Reading a Nanobody Interface on Csx16 Through Successive Replacements

The target is the CRISPR-associated protein Csx16 from Piscirickettsiaceae, possibly a single domain of it, and the binder is a nanobody; residues are numbered sequentially along each chain shown.

Target sequence: MSTLLVTRHVGTIDWLERQGFRVEKVLQHLDIDSVLTGDKVVGNLPIQLAAEVCEKGGRYFHLEVAVPFEYRGKELSAELLDEFNAQISEFKITRVVDGA

Starting binder sequence: QVQLVETGGGLVQTGGSLRLSCKASGRIGRVVADGWFRQAPGKERDFVAKIFAAGGYTTYADSVKGRFTISRDNASNMVYLLMNNLKPEDTAVYYCAARIVRPVSDDEGTLNDYWGQGTQVTVSS

Modelled complex:
Amino acid sequence: MSTLLVTRHVGTIDWLERQGFRVEKVLQHLDIDSVLTGDKVVGNLPIQLAAEVCEKGGRYFHLEVAVPFEYRGKELSAELLDEFNAQISEFKITRVVDGA
Amino acid sequence: QVQLVETGGGLVQTGGSLRLSCKASGRIGRVVADGWFRQAPGKERDFVAKIFAAGGYTTYADSVKGRFTISRDNASNMVYLLMNNLKPEDTAVYYCAARIVRPVSDDEGTLNDYWGQGTQVTVSS
């Protein structure tokens, strides 16, 4: 069982570890086939991919942060993430099957 | 291979100062954080100080706040621990540590912890 972080920013690792997560892998793109039951996936995934994580028995943690325009594309420190009120929440996302 | 080597330990009197240095060498991945830990005789290894590569944020164990300062020189890959107002209870082997993202592919990295061999600090009363 692993904690996978989907991000391009090193500062997100710092911030998450301050929140009590122990990050084991950092990925630019999630390969859904590599997600195992009990894995924690942290990121800002498209809702369809987040639902697939949950379907495989993984846990999805969504990182919310409002990054000001002048900081787009810049390295974000853990302090900046705090300043921007970064939040992490666990979601259980399920596709609703029409006519099921 | 990443190697960490500590220097600057030694014998110092109570109230004295020392500066520890840690040099990282070998193939270096993306550094997340550097830290100092210590182990006194018969004790577990304890956290002392940590500095994050992004933004330079620092944290300290309560027992060293206000006395110790961690800093980093990114150009040289050097990490320092300035220890002021040393006390006999600071006597320990001090270890430098680094948390590094090692690339596995263009799209994946693993986080690993690396440790130095330690340097002895002895504070006489």

Every structure and every verdict on binding below is computed, derived from the scoring of modelled interfaces, and none has been measured.

Trial 1 took the starting binder as the running best and tested D113E. Asp113, near the end of CDR3, formed a salt bridge with target Arg22. Against the running best, D113E was predicted to leave a poorer binder, so the starting design was kept. The model gave no reliable placement for Glu113. The charge was unchanged, so the likely difficulty is the longer side chain.

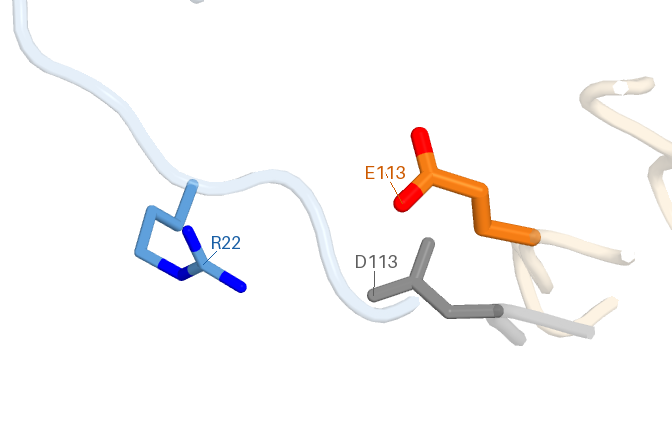
D113E in the binder, with the old side chain in gray, the new one in orange and target Arg22 in blue. These views use one predicted model apiece and draw its polar contacts as dashes; the discussion ignores those that don't recur across predictions.

Trial 2 tested A53W. Ala53, in CDR2, only grazed target Asp14, on a helix. The A53W variant's affinity for the target was estimated to be lower than that of the running best, which stayed in place. Trp53 could not be placed with confidence. A plausible reason is bulk: the indole is far larger than the methyl group it replaced.

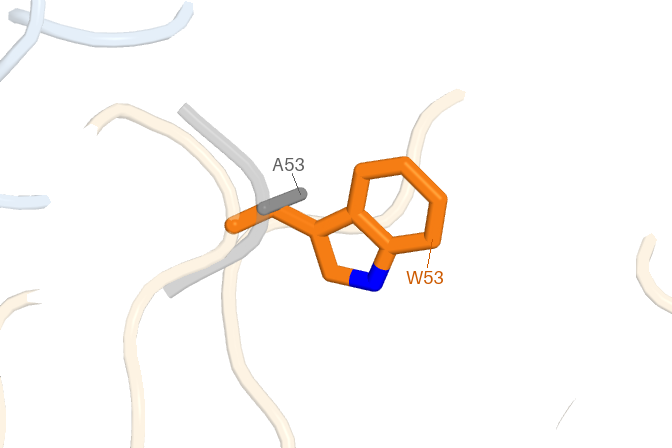
A53W in the binder, with no target residue close enough to be drawn.

Trial 3 tested F52Y. Phe52, also in CDR2, packed against target Asp14 and Arg18. With F52Y, the binder was predicted to hold the target less firmly, and the running best did not change. No trustworthy position emerged for Tyr52. The two side chains differ only by a hydroxyl, so the added polar group was probably unwelcome here.

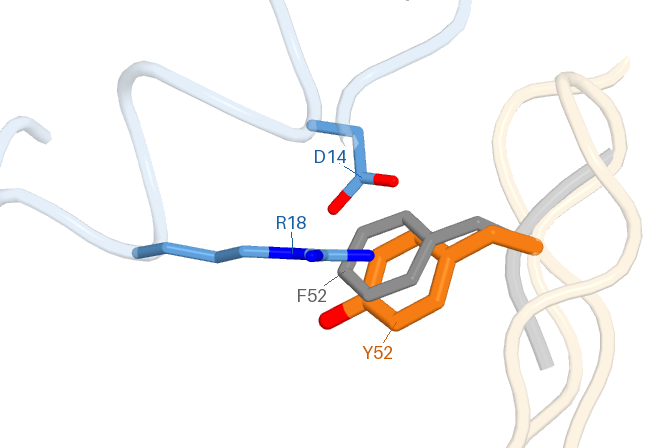
F52Y in the binder, beside target Asp14 and Arg18.

Trial 4 tested F52W/G109E. Phe52 made the contacts just described, while Gly109, in CDR3, shared a backbone-to-backbone hydrogen bond with target Val26. Introduced together into this binder, F52W/G109E was predicted to impair binding to the target, and the pair was not carried forward. Neither new residue had a dependable pose. Trp52 is bulkier than Phe, and Glu109 brings a charged side chain where there was none; either could have done the harm, and the trial cannot separate them.

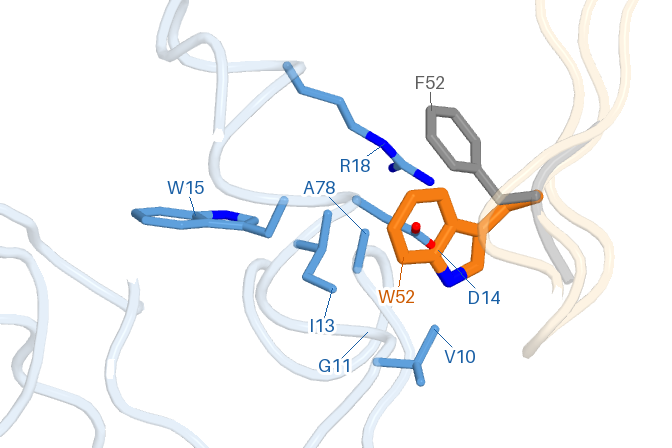
F52W laid onto the earlier design's pose, near target Val10, Gly11, Ile13, Asp14, Trp15, Arg18 and Ala78.

Trial 5 returned to Asp113 and its salt bridge with target Arg22, this time with D113N. Against the running best, D113N was predicted to leave a poorer binder, and the starting design remained in place. Asn113 had no clear modelled position. Asn is close to Asp in size but has no charge, so it could not keep the salt bridge, which probably accounts for the loss.

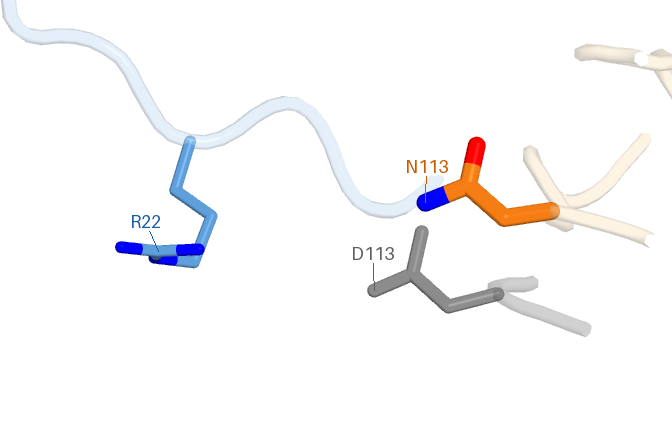
D113N in the binder, beside target Arg22.

Trial 6 tested A54F. Ala54, in CDR2, lightly touched target Gly11, Asp14, Ser77 and Glu79. The A54F variant's affinity for the target was estimated to be higher than that of the running best, and it became the new running best. Phe54 packed against target Asp14, Ser77, Ala78 and Glu79, while binder Leu111 lost its packing on target Lys25. The larger nonpolar surface of Phe probably explains the gain.

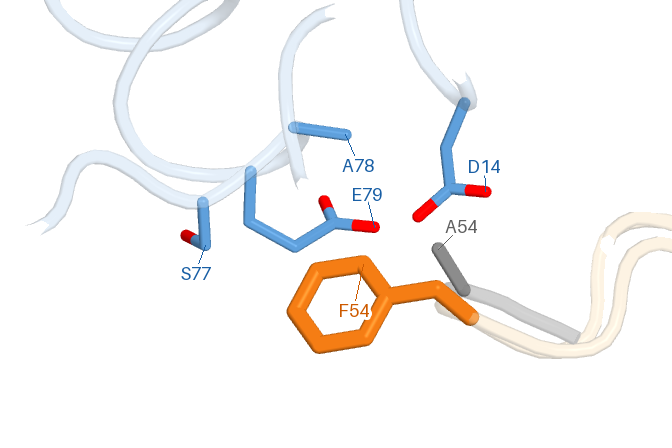
A54F in the binder, beside target Asp14, Ser77, Ala78 and Glu79.

Trial 7 tested L111V. Leu111, in CDR3, packed on target Val23 and shared a backbone-to-backbone hydrogen bond with target Glu24. With L111V, the binder was predicted to hold the target about as firmly, and the running best was retained. Val111 kept both contacts and also packed on Glu24. Both side chains are nonpolar and branched, which fits so small a difference.

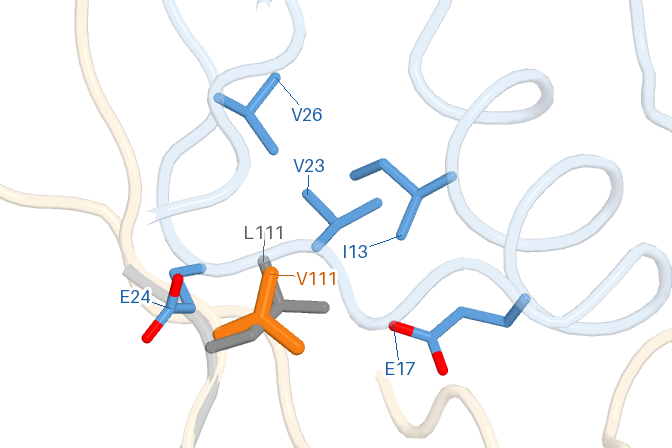
L111V in the binder, near target Ile13, Glu17, Val23, Glu24 and Val26.

Trial 8 tested R30V/L111F. Arg30, in CDR1, packed on target Val10 and formed a salt bridge with target Asp14; Leu111 made the contacts given in trial 7. Introduced into this binder, R30V/L111F was predicted to impair binding severely, and the running best stood. Neither new side chain was placed reliably. Val30 cannot pair with Asp14, which may be part of the reason, but the effect of Phe111 cannot be separated from it.

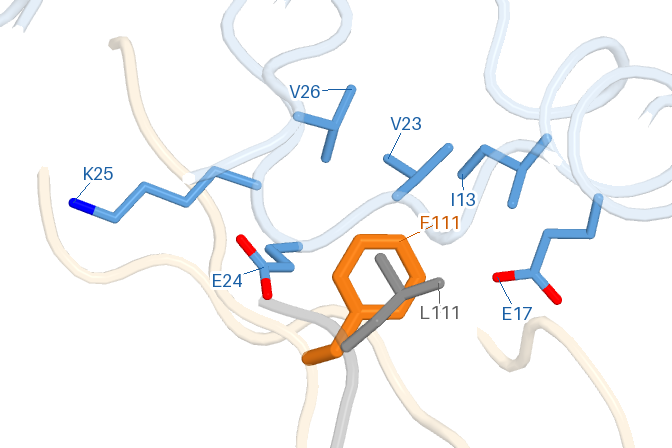
L111F in the binder, near target Ile13, Glu17, Val23, Glu24, Lys25 and Val26.

Trial 9 tested F52R/G109D. Phe52 now packed on target Glu17 and Arg18, and Gly109 kept its backbone hydrogen bond with target Val26. Against the running best, F52R/G109D was predicted to leave a much poorer binder, and neither replacement was kept. The model settled on no firm position for either. Arg52 would have given up an aromatic ring and set a positive charge near Arg18, a likely handicap, though Asp109 may share the blame.

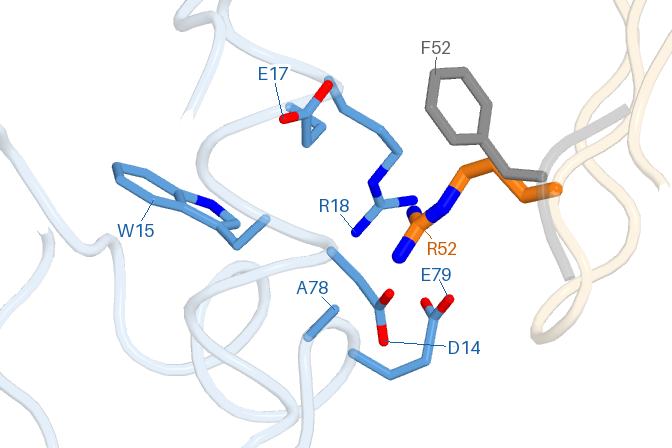
F52R laid onto the earlier design's pose, near target Asp14, Trp15, Glu17, Arg18, Ala78 and Glu79.

Trial 10 tested R30N alone, at the residue that packed on target Val10 and paired with target Asp14. The R30N variant's affinity for the target was estimated to be lower than that of the running best, which was kept. Asn30 only brushed Val10, and the salt bridge was gone. Elsewhere, binder Val32 gained Ile13 but lost Glu17, Phe52 gained Asp14, Leu111 gained Lys25, and Phe54 lost Ala78 and Glu79. The shorter, uncharged side chain of Asn probably explains the weaker result.

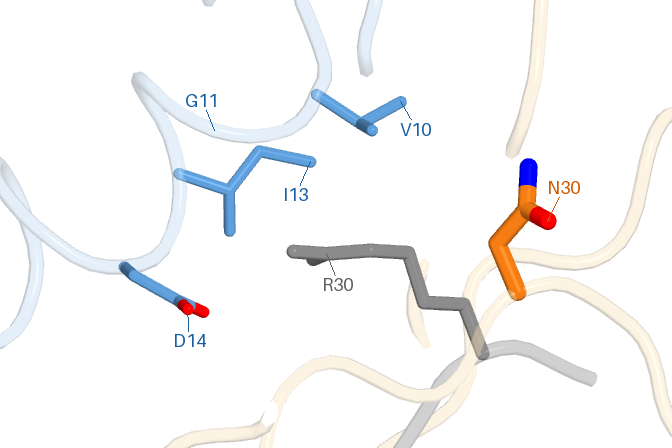
R30N in the binder, near target Val10, Gly11, Ile13 and Asp14.

Trial 11 tested G55R/D107T. Gly55, in CDR2, barely met target Glu79, and Asp107, in CDR3, shared a backbone-to-backbone hydrogen bond with target Gln28. With G55R/D107T, the binder was predicted to hold the target more firmly, and the pair was carried forward as the new running best. Arg55 packed on Glu79 and formed a salt bridge with target Asp82; Thr107 kept its backbone bond and packed on Gln28. Binder Arg30 lost its packing on Val10, and Glu108 its salt bridge with Lys25. A positive charge suits this acidic patch, but the two replacements were never tested apart.

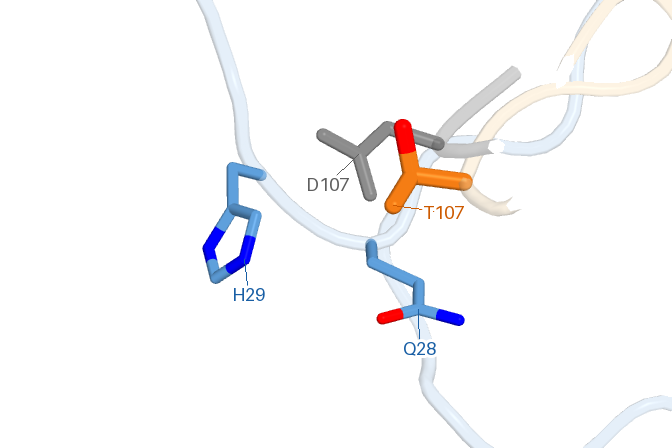
D107T in the binder, beside target Gln28 and His29.

Trial 12 tested V101Y. Val101, in CDR3, packed on target Ile13. Introduced into this binder, V101Y was predicted to improve binding to the target, and it became the new running best. Tyr101 packed on both Ile13 and Val26. Arg30 regained packing on Val10 but lost a hydrogen bond to that residue's backbone, and Arg55 no longer packed on Glu79. The larger aromatic side chain probably helped by covering more nonpolar surface.

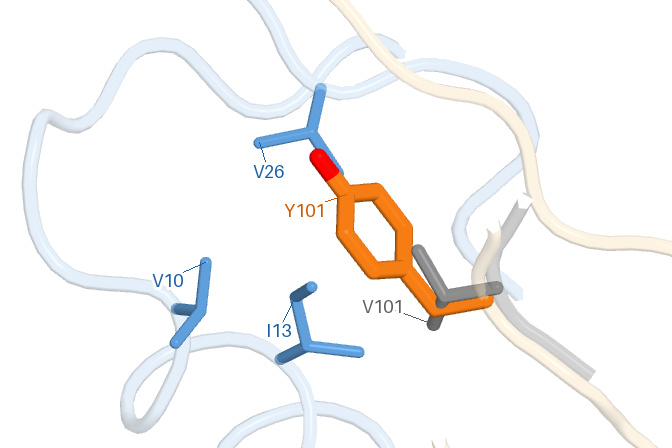
V101Y in the binder, beside target Val10, Ile13 and Val26.

Trial 13 tested R99S. Arg99, in CDR3, packed on target Glu17 and Arg22, formed a salt bridge with Glu17 and made a side-chain hydrogen bond to the backbone of target Val23, despite lying close to the like charge of Arg22. Against the running best, R99S was predicted to leave a far poorer binder, and Arg99 was kept. Ser99 had no definite modelled pose. Ser is short and uncharged, so it probably could not replace those contacts.

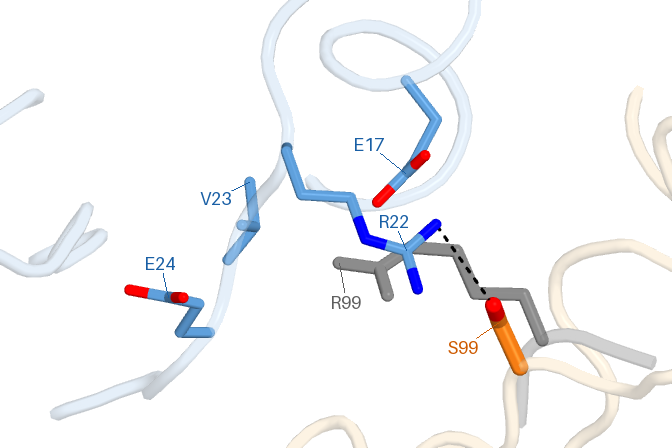
R99S in the binder, near target Glu17, Arg22, Val23 and Glu24.

Trial 14 tested F54K. Phe54 now packed on target Arg18, Ala78, Glu79 and Asp82. The F54K variant's affinity for the target was estimated to be lower than that of the running best, which kept its Phe. Lys54 packed only on Asp14, although Arg30 regained its hydrogen bond to the backbone of Val10 and Arg55 its packing on Glu79. Losing the broad aromatic surface probably cost more than the new charge returned.

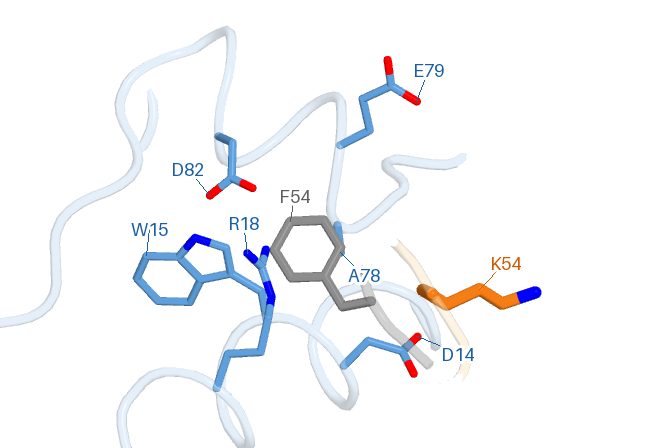
F54K in the binder, near target Asp14, Trp15, Arg18, Ala78, Glu79 and Asp82.

Trial 15 tested Y101N, at the residue that packed on target Ile13 and Val26. With Y101N, the binder was predicted to hold the target much less firmly, and Tyr101 stayed. Asn101 could not be positioned with any certainty. A small polar side chain is probably a poor partner for these two nonpolar residues.

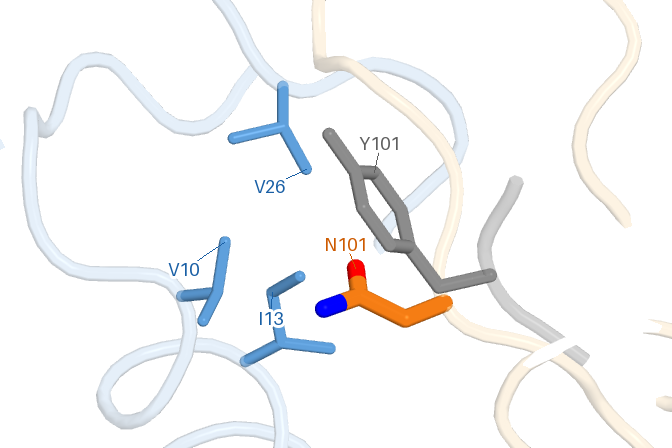
Y101N laid onto the earlier design's pose, beside target Val10, Ile13 and Val26.

Trial 16 tested L111V again, now in the changed binder. Leu111 packed on target Ile13 and Val23 and kept its backbone hydrogen bond with Glu24. Introduced into this binder, L111V was predicted to improve binding to the target, and it became the new running best. Val111 kept Val23 and the backbone bond but lost Ile13, while Phe54 gained packing on Asp14. These contacts do not clearly explain the gain. The same replacement made little difference in trial 7, so its effect seems to depend on the surrounding residues.

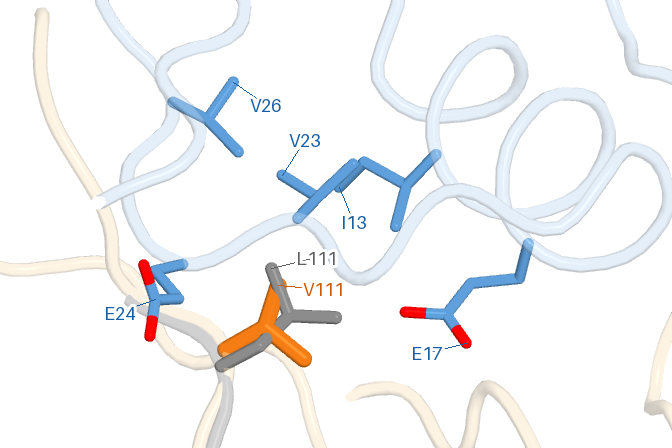
L111V in the later binder, near target Ile13, Glu17, Val23, Glu24 and Val26.

Trial 17 tested R99G/T110I. Arg99 made the contacts listed in trial 13, and Thr110, also in CDR3, lightly touched target Glu24 and Lys25. Against the running best, R99G/T110I was predicted to leave a far poorer binder, and neither replacement was adopted. No credible pose was found for either residue. Gly99 has no side chain to reach Glu17, and R99S alone had a similarly large effect, so the loss of Arg99 is the likelier cause; the part played by Ile110 is unknown.

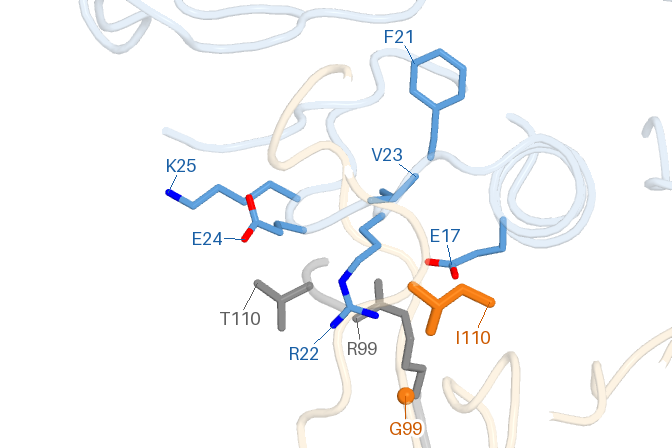
R99G/T110I laid onto the earlier design's pose, near target Glu17, Phe21, Arg22, Val23, Glu24 and Lys25.

The overall best was therefore the binder from trial 16, carrying A54F, G55R, D107T, V101Y and L111V. It is predicted to bind far better than the starting design.

Best binder sequence: QVQLVETGGGLVQTGGSLRLSCKASGRIGRVVADGWFRQAPGKERDFVAKIFAFRGYTTYADSVKGRFTISRDNASNMVYLLMNNLKPEDTAVYYCAARIYRPVSDTEGTVNDYWGQGTQVTVSS

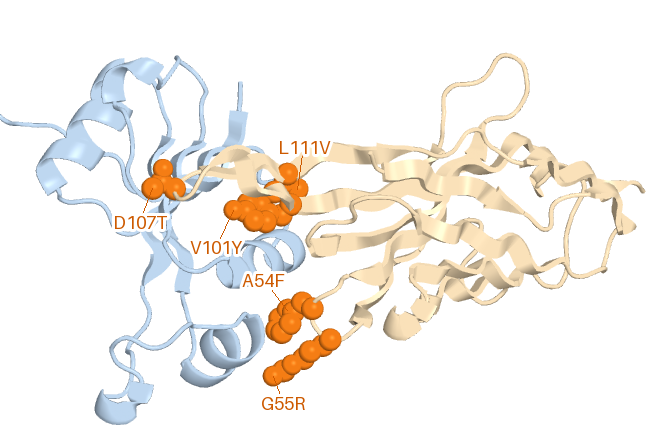
The whole complex, with the target in pale blue, the binder in pale orange and the side chains that differ from the start as orange spheres.

For this target, the predictions favor a binder that combines well-placed charges with nonpolar packing. Arg99 appears to matter most among the charged positions, pairing with target Glu17 and reaching the backbone of Val23; Ser there was strongly disfavored. Arg30 is favored opposite Asp14, and Asp113 opposite Arg22, where neither a longer acid nor a neutral side chain of similar size served. Arg55 suits the acidic patch at Glu79 and Asp82, though its benefit was seen only together with Thr107.

Among the packing positions, 54 favors Phe over both Ala and Lys, and 101 favors Tyr over both Val and Asn. Position 52 favors Phe: Tyr alone was predicted to be worse, while Trp and Arg also fared badly but only alongside changes at Gly109. Position 111 accepts Leu or Val, with Val preferred only in the later binder. The backbone bonds from CDR3 to Val26, Glu24 and Gln28 persist in the best model and seem worth preserving.

The predictions advise against a bulky Trp at position 53, small or uncharged replacements for Arg99 and Arg30, and polar ones at 101. Acidic residues at 109, Phe at 111 and Ile at 110 are best treated with caution, since each was tested only in a pair.